# Side-chain swaps in a nanobody against ribosomal protein bL9

The target was large ribosomal subunit protein bL9 from an Actinomycetes bacterium: MPDAVLLQDVAGVGSKGSVVAVSKGYLRNYLVPRKLAQPATKSSLAVAEQAVASQAAAKAQIAVHSAELAELLGNTTLTISRQAGDDGRLFGSVTNADVAEAIKEARGVDLDRRKIKLDEPIKQTGTFMVELELEGGVAATVKTMVVAQ

The starting binder was a 125-residue nanobody: QVQLVESGGGSVQAGGSLRLSCAASGSLFETSQLGWFRQAPGKEREGVAALVLRFGRAYYANSVKGRFTVSLDNAKNTVYLQMNSLKPEDTALYYCAAATLISYNLFGEEDFRYWGQGTQVTVSA

This is the structural model for those sequences.
Amino acid sequence: MPDAVLLQDVAGVGSKGSVVAVSKGYLRNYLVPRKLAQPATKSSLAVAEQAVASQAAAKAQIAVHSAELAELLGNTTLTISRQAGDDGRLFGSVTNADVAEAIKEARGVDLDRRKIKLDEPIKQTGTFMVELELEGGVAATVKTMVVAQ
Amino acid sequence: QVQLVESGGGSVQAGGSLRLSCAASGSLFETSQLGWFRQAPGKEREGVAALVLRFGRAYYANSVKGRFTVSLDNAKNTVYLQMNSLKPEDTALYYCAAATLISYNLFGEEDFRYWGQGTQVTVSA
């Protein structure tokens, strides 16, 4: 099976810039005509290797940044005040959007609320360890105290 | 409010160096990220370098890594971009920018609230 360099992401085959082994027919009759891949040559392989190295370097910077964010958040305690009954039940709830806003207010970090892994809204006062998944596969937690007004 | 004014642009031959300055007329106290962006003729503006002040860490576009260095002089309230080993493809209008929040996207233009007017860098072959 000849090697080919992908020019775009191809589902089930690989990412843009990767070197893949594919059948001659698939390469010639499907990938090349659609400009999804090109045959591997010394020149195209060199370009592909540089692109892979560049992507890896970019990912490494993102991972470093995410690690700094994870450390910052791990040393952070959020306080979210809500109306609650005498039994500690909230009249409303605390959502992942509310946690994202609290992080922004406490630390000046603007996170996509979808990075905050809260399976269901918090409906009672208490202390919660809220998990986040940052860019680069970096996990973080933030201690969140939900208190009665 | 922060106002940013770039200077230090100019024409230089390939292989040369330039140092861009970005003077801030206001406190950088609430600033969380500083960045340099550039826009070449007919192209989209792109991030070149970012400095996340809280982490004390600089990040670079891969096309300039090893050649460009960003720094901050707090005493002069000035951000610098040292550009070495310049290439014709570095020709662009260079912008200094500041953000009040730390974002996921180190070079996300939408996160930078304050922008300078730009300084032209031209690199001839």

Numbering runs sequentially along each chain, without an antibody scheme. All structures and binding effects were computed, and none was measured.

The site had two parts. The binder's CDR2 and nearby framework lay along a target helix carrying Gln61, His65, Glu68 and Leu72. CDR3 also touched that helix and reached across the target's Gly108–Leu111 loop toward Lys115, Leu134 and Glu135. Each variant was built on the current lead, the best design up to that point.

## L106Y and D111K

In CDR3, binder Leu106 packed against target His65, and binder Asp111 sat near the like charge of target Asp110. With both swaps, the variant was predicted to outperform the starting design, and it became the current lead.

Tyr106 kept the contact with target His65, extended it to Gln61 and Ile62, and hydrogen-bonded to Gln61. Lys111 formed a salt bridge with target Asp110. Elsewhere, binder Asn62 gained a hydrogen bond to the backbone of target Ser54, while binder Tyr104 lost touch with target Leu111. Wider helix coverage and a repulsion turned into attraction could both have helped.

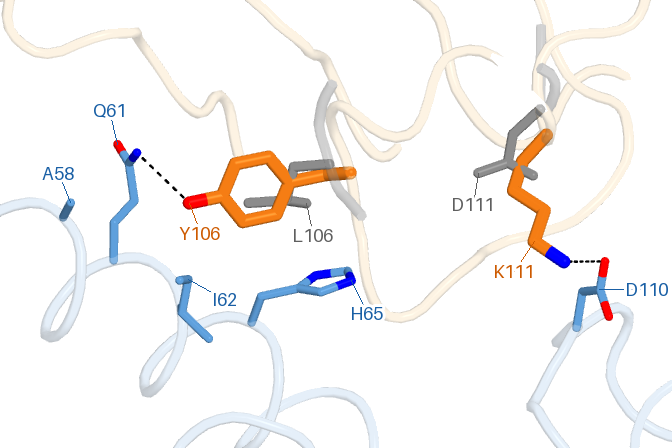
L106Y and D111K near target Gln61, Ile62, His65 and Asp110, with old side chains gray, new ones orange and target residues blue. These views use one predicted model apiece and draw its polar contacts as dashes; a bond that most other predictions lack is treated as absent in the text.

## S103N and Y104H

Binder Ser103 hydrogen-bonded through its backbone to target His65, and its CDR3 neighbor Tyr104 rested on target Lys115 and Glu135. In silico, the pair lowered affinity sharply.

No reliable pose emerged, so there were no new contacts to read. Asparagine may have crowded the backbone bond, or histidine may have fitted its patch poorly.

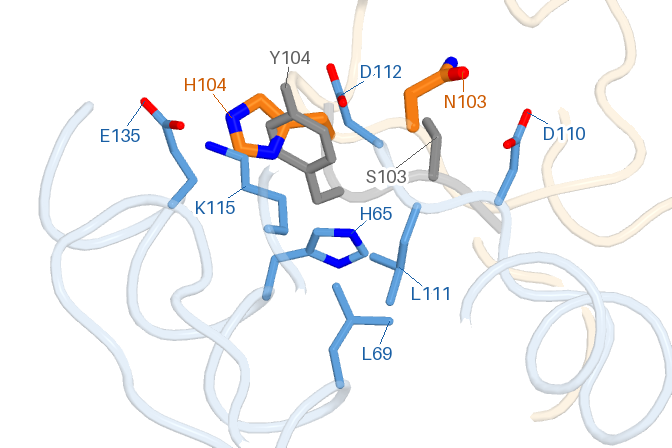
S103N and Y104H laid onto the lead's pose, near target His65, Lys115 and Glu135.

## V52I and Y106F

Binder Val52, in CDR2, only grazed target His65, while Tyr106 lay along the helix and bonded to target Gln61. According to the prediction, this variant bound worse than the current lead.

Ile52 made no lasting contact, and Phe106 retained only target His65. Binder Tyr104 picked up target Ile62, His65 and a hydrogen bond to Ser66, suggesting that CDR3 had shifted. The missing hydroxyl at 106 was a plausible cause, although V52I could have contributed.

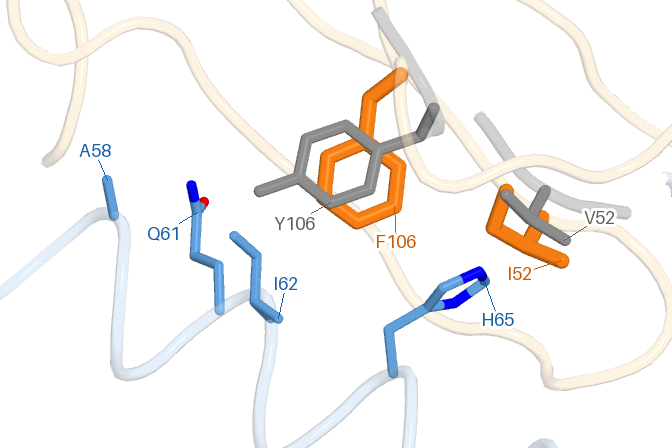
V52I and Y106F with target Ala58, Gln61, Ile62 and His65.

## Y59L and Y106W

Both binder tyrosines packed against target Gln61 and His65, with Tyr59 of CDR2 hydrogen-bonding to His65 and Tyr106 to Gln61. This variant was expected to bind far less tightly than the current lead.

Its placement was uncertain. Leucine has no hydrogen-bonding side chain and tryptophan is bulkier than tyrosine, so either might have unsettled the fit on the helix.

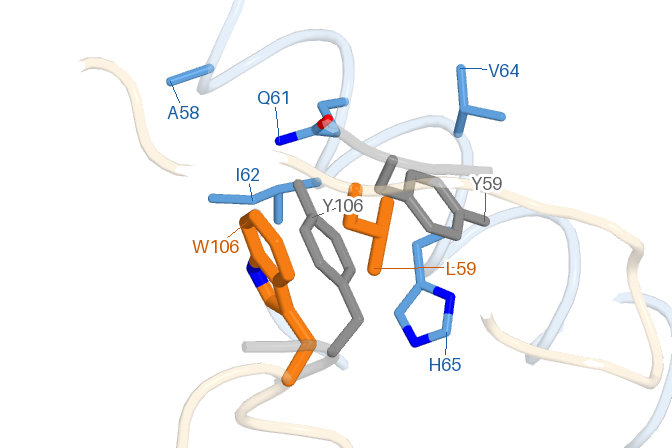
Y59L and Y106W beside target Gln61, Ile62, Val64 and His65.

## A58M and Y59L

Binder Ala58 barely reached target Gln61, whereas Tyr59 engaged both Gln61 and His65 of the target. Making these swaps left the current lead as by far the better predicted binder.

The complex could not be modelled with confidence. Y59L had now featured in two large losses, which cast suspicion on it without clearing its partners.

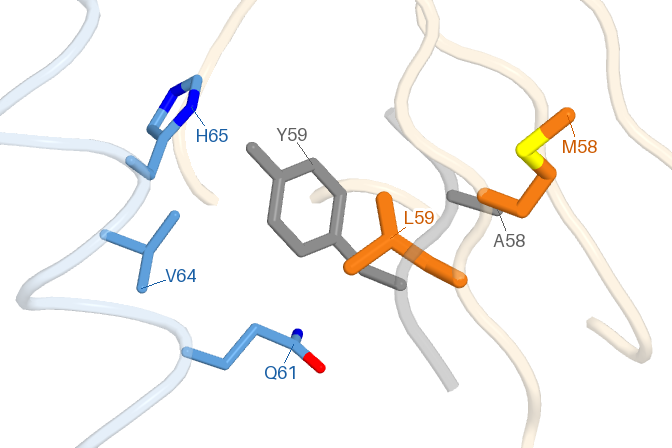
A58M and Y59L beside target Gln61, Val64 and His65.

## F55V and Y59V

Binder Phe55, in CDR2, spread across target His65, Glu68, Leu69 and Leu72, and Tyr59 covered the adjoining stretch at Gln61 and His65. Computed affinity fell steeply with two valines in their place.

No dependable pose was found. A short, branched side chain probably could not cover the helix surface that either ring had covered.

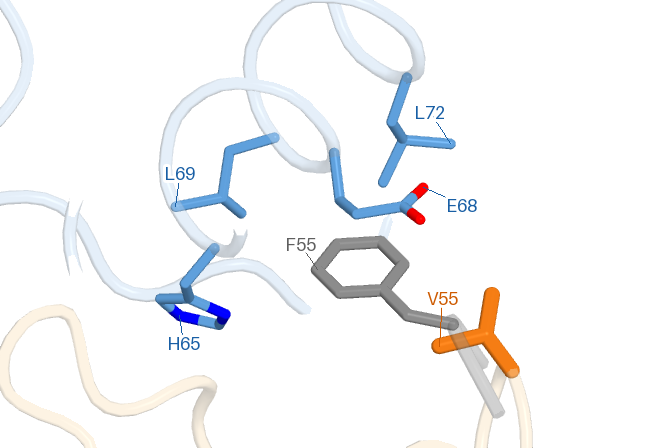
F55V laid onto the lead's pose, against target His65, Glu68, Leu69 and Leu72.

## R54G and A58Y

In CDR2, binder Arg54 touched target Leu72 but lay near the positive target Arg107, and binder Ala58 skimmed target Gln61. The prediction put this variant far below the current lead.

The binder had no clear placement. Removing a repulsive charge might have been useful, but glycine can loosen a loop, and tyrosine may not have fitted in alanine's space.

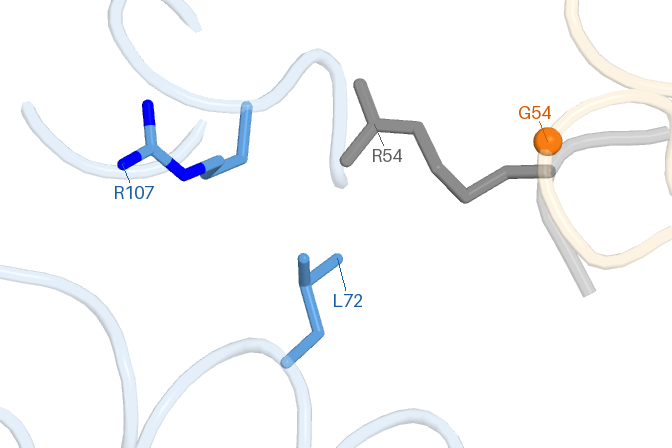
R54G laid onto the lead's pose, near target Leu72 and Arg107.

## F55M and L101Y

Binder Phe55 sat on the target helix from His65 to Leu72, and Leu101, in CDR3, packed against target Lys104, Gly108 and Asp110. The modelled variant bound much more weakly than the current lead.

Its pose was unresolved. Methionine is hydrophobic but lacks a flat, rigid face, and tyrosine is larger than leucine; this pair alone could not show which mattered.

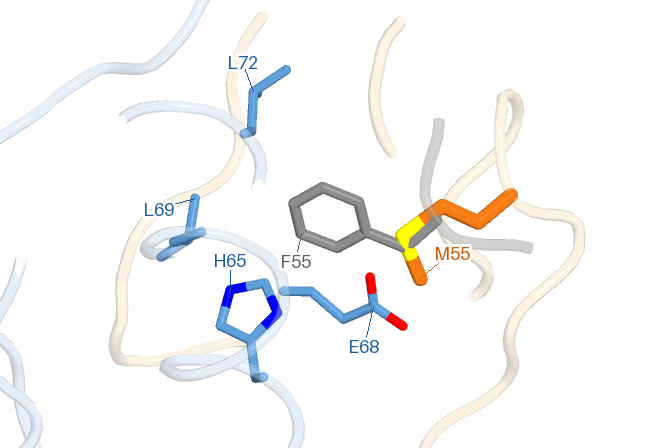
F55M laid onto the lead's pose, against target His65, Glu68, Leu69 and Leu72.

## F55Y and Y106D

Binder Phe55 contacted target Leu69 and Leu72 among others, while Tyr106 covered target Gln61, Ile62 and His65. With these swaps, the variant was predicted to fall far short of the current lead.

No trustworthy complex resulted. The added hydroxyl at 55 may have been awkward near the leucines, and aspartate at 106 put a small charged group where a ring had packed.

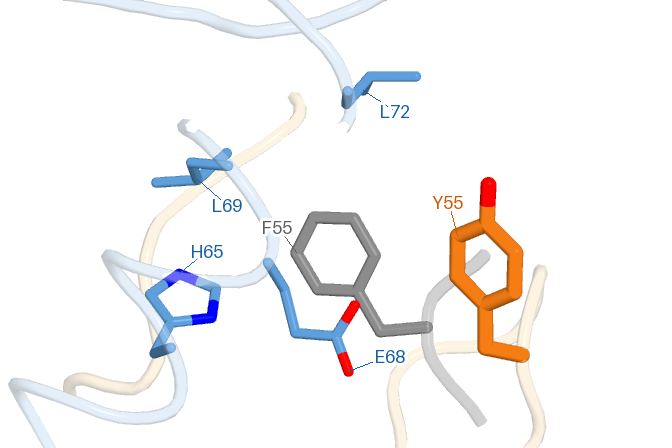
F55Y laid onto the lead's pose, against target His65, Glu68, Leu69 and Leu72.

## E30D and L101R

Binder Glu30, in CDR1, had no consistent target contact, and Leu101 lay on target Lys104, Gly108 and Asp110. In silico, the swaps cost a great deal of affinity.

The pose was again uncertain. Arginine could in principle pair with target Asp110, but it may instead have been repelled by target Lys104. An indirect effect of E30D was also possible.

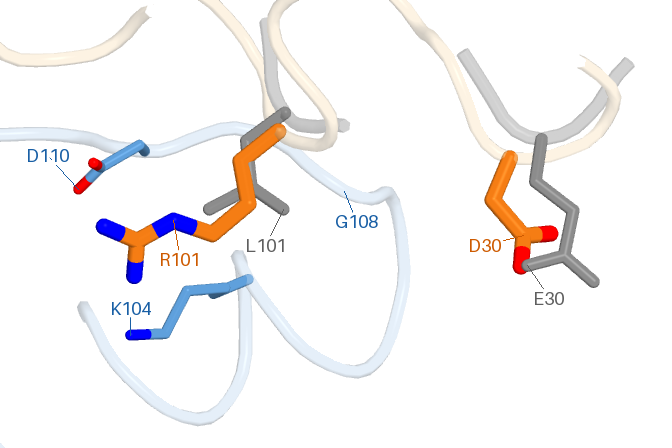
E30D and L101R laid onto the lead's pose, with target Lys104, Gly108 and Asp110.

## F55N and Y106M

Binder Phe55 and Tyr106 both packed on target His65, one from each loop. By the prediction, the variant bound far worse than the current lead.

It had no convincing pose. Polar asparagine seemed a poor partner for the target's leucines, and methionine could not reproduce tyrosine's hydrogen bond to target Gln61.

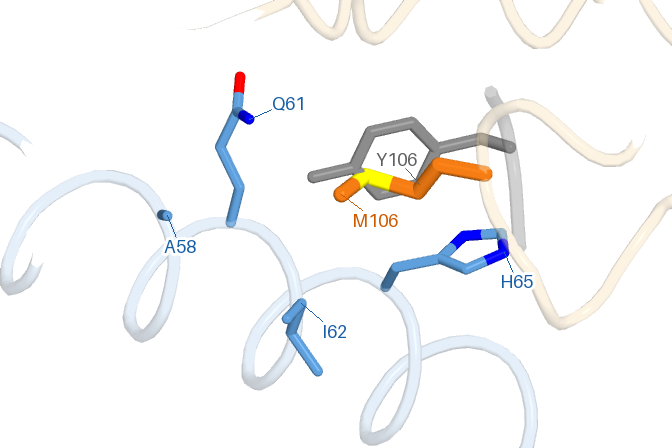
Y106M beside target Ala58, Gln61, Ile62 and His65.

## R54E and Y104L

Binder Arg54 lay against target Leu72 and near target Arg107, while binder Tyr104 touched target Lys115 and Glu135. This variant was expected to bind more tightly than the current lead, and it took over that role.

Leu104 kept both contacts and added target Leu111 and Leu134, so the slimmer side chain apparently settled better into this patch. Glu54 only brushed target Leu72 and showed no salt bridge, but the like-charge pairing with Arg107 was gone. Either swap could have supplied the gain.

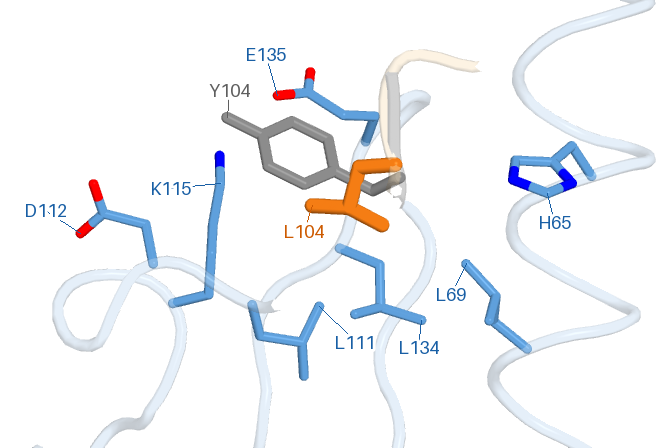
Y104L among target Leu111, Lys115, Leu134 and Glu135.

## F55H and Y59W

Binder Phe55 and Tyr59 together lined the target helix from Gln61 to Leu72. With these swaps in place, the current lead remained much the stronger binder in the model.

The variant could not be placed reliably. Both new residues were aromatic, so ring character alone seemed insufficient: histidine is more polar than phenylalanine, and tryptophan is larger than tyrosine and lacks its hydroxyl.

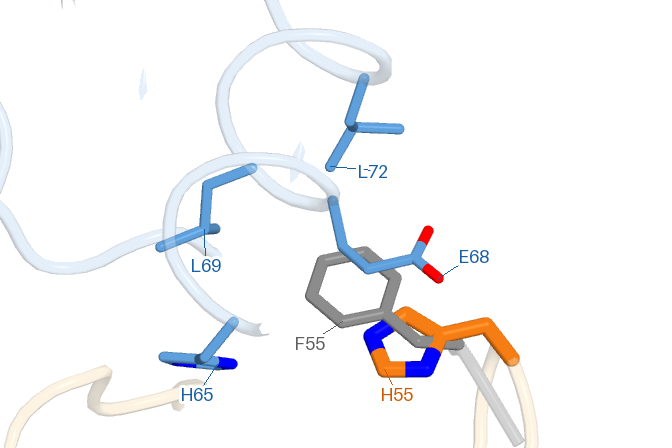
F55H laid onto the lead's pose, against target His65, Glu68, Leu69 and Leu72.

## L101R and I102L

Binder Leu101 touched target Lys104, Gly108 and Asp110. Binder Ile102 packed on target Val109 and made backbone-to-backbone hydrogen bonds with Gly108 and Asp110. The swaps lowered computed affinity severely.

No firm pose appeared, as with the earlier L101R variant. Isoleucine's β-branch favors an extended backbone, so leucine might also have weakened the pairing with the target loop.

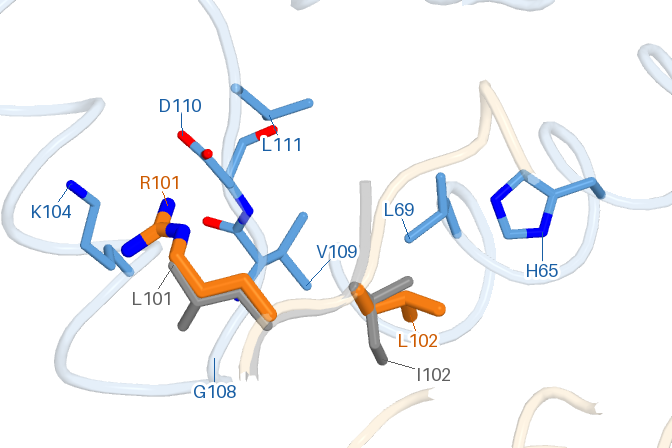
L101R and I102L laid onto the lead's pose, near target Lys104, Gly108, Val109 and Asp110.

## F55I and R57F

In CDR2, binder Phe55 covered target His65, Glu68, Leu69 and Leu72, while Arg57 packed on target Val64 and formed a salt bridge with Glu68. The prediction had this variant binding far worse than the current lead.

Its position on the target was undetermined. Phenylalanine at 57 could not keep the salt bridge, and isoleucine at 55 probably covered less of the helix.

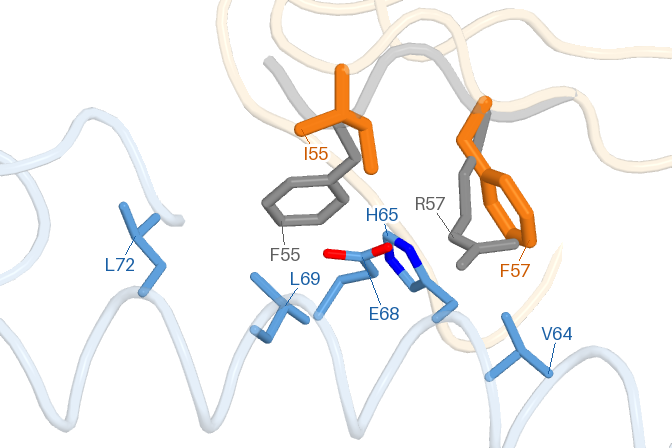
F55I and R57F laid onto the lead's pose, near target Val64, His65, Glu68, Leu69 and Leu72.

## L101Y and L104E

Binder Leu101 rested on target Lys104, Gly108 and Asp110, and binder Leu104 on target Leu111, Lys115, Leu134 and Glu135. This variant was predicted to bind more tightly than the current lead, and it replaced it.

Both new residues kept their predecessors' packing partners. Glu104 added a salt bridge to target Lys115 and a hydrogen bond to the backbone of target Glu135, which presumably outweighed lying near that residue's negative charge. Binder Glu54 now bridged to target Arg107 as well. Since Tyr101 was accommodated here, F55M became the likelier cause of the earlier loss with L101Y.

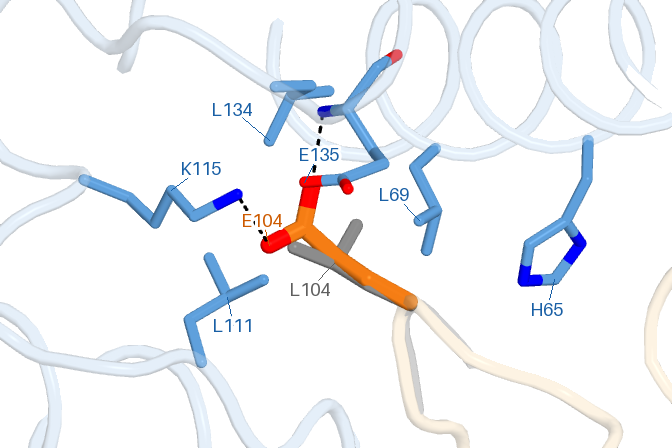
L104E among target Leu111, Lys115, Leu134 and Glu135.

## The final design

The best design overall carried R54E, L101Y, Y104E, L106Y and D111K: QVQLVESGGGSVQAGGSLRLSCAASGSLFETSQLGWFRQAPGKEREGVAALVLEFGRAYYANSVKGRFTVSLDNAKNTVYLQMNSLKPEDTALYYCAAATYISENYFGEEKFRYWGQGTQVTVSA

It was predicted to bind far better than the start, with a confidently modelled interface.

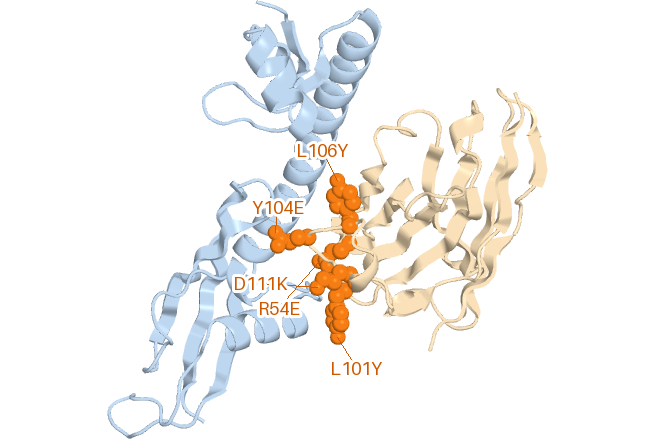
The final complex, with the target pale blue, the binder pale orange and side chains that differ from the start as orange spheres.

## What this target wants from a binder

Along the target helix, the predictions favored binder Phe55 over Leu69 and Leu72, and binder Tyr59 and Tyr106 packing and hydrogen-bonding around Gln61 and His65. Every variant that replaced one of these rings fared worse, even with another aromatic, although each also carried a second swap.

At the target's Gly108–Asp110 loop, they favored keeping the backbone pairing of binder Ile102, flanked by Ser103 and by leucine or tyrosine at 101. Binder position 104 appeared best served by a medium-sized side chain that could reach target Leu111 and Leu134, with glutamate also engaging Lys115.

Complementary charges completed the favored interface: binder Glu54 with target Arg107, binder Arg57 with target Glu68, and binder Lys111 with target Asp110. The predictions argued for avoiding like charges opposite target Arg107 and Asp110, arginine at binder position 101, bulky residues at binder position 58, and any loss of the rings on the helix.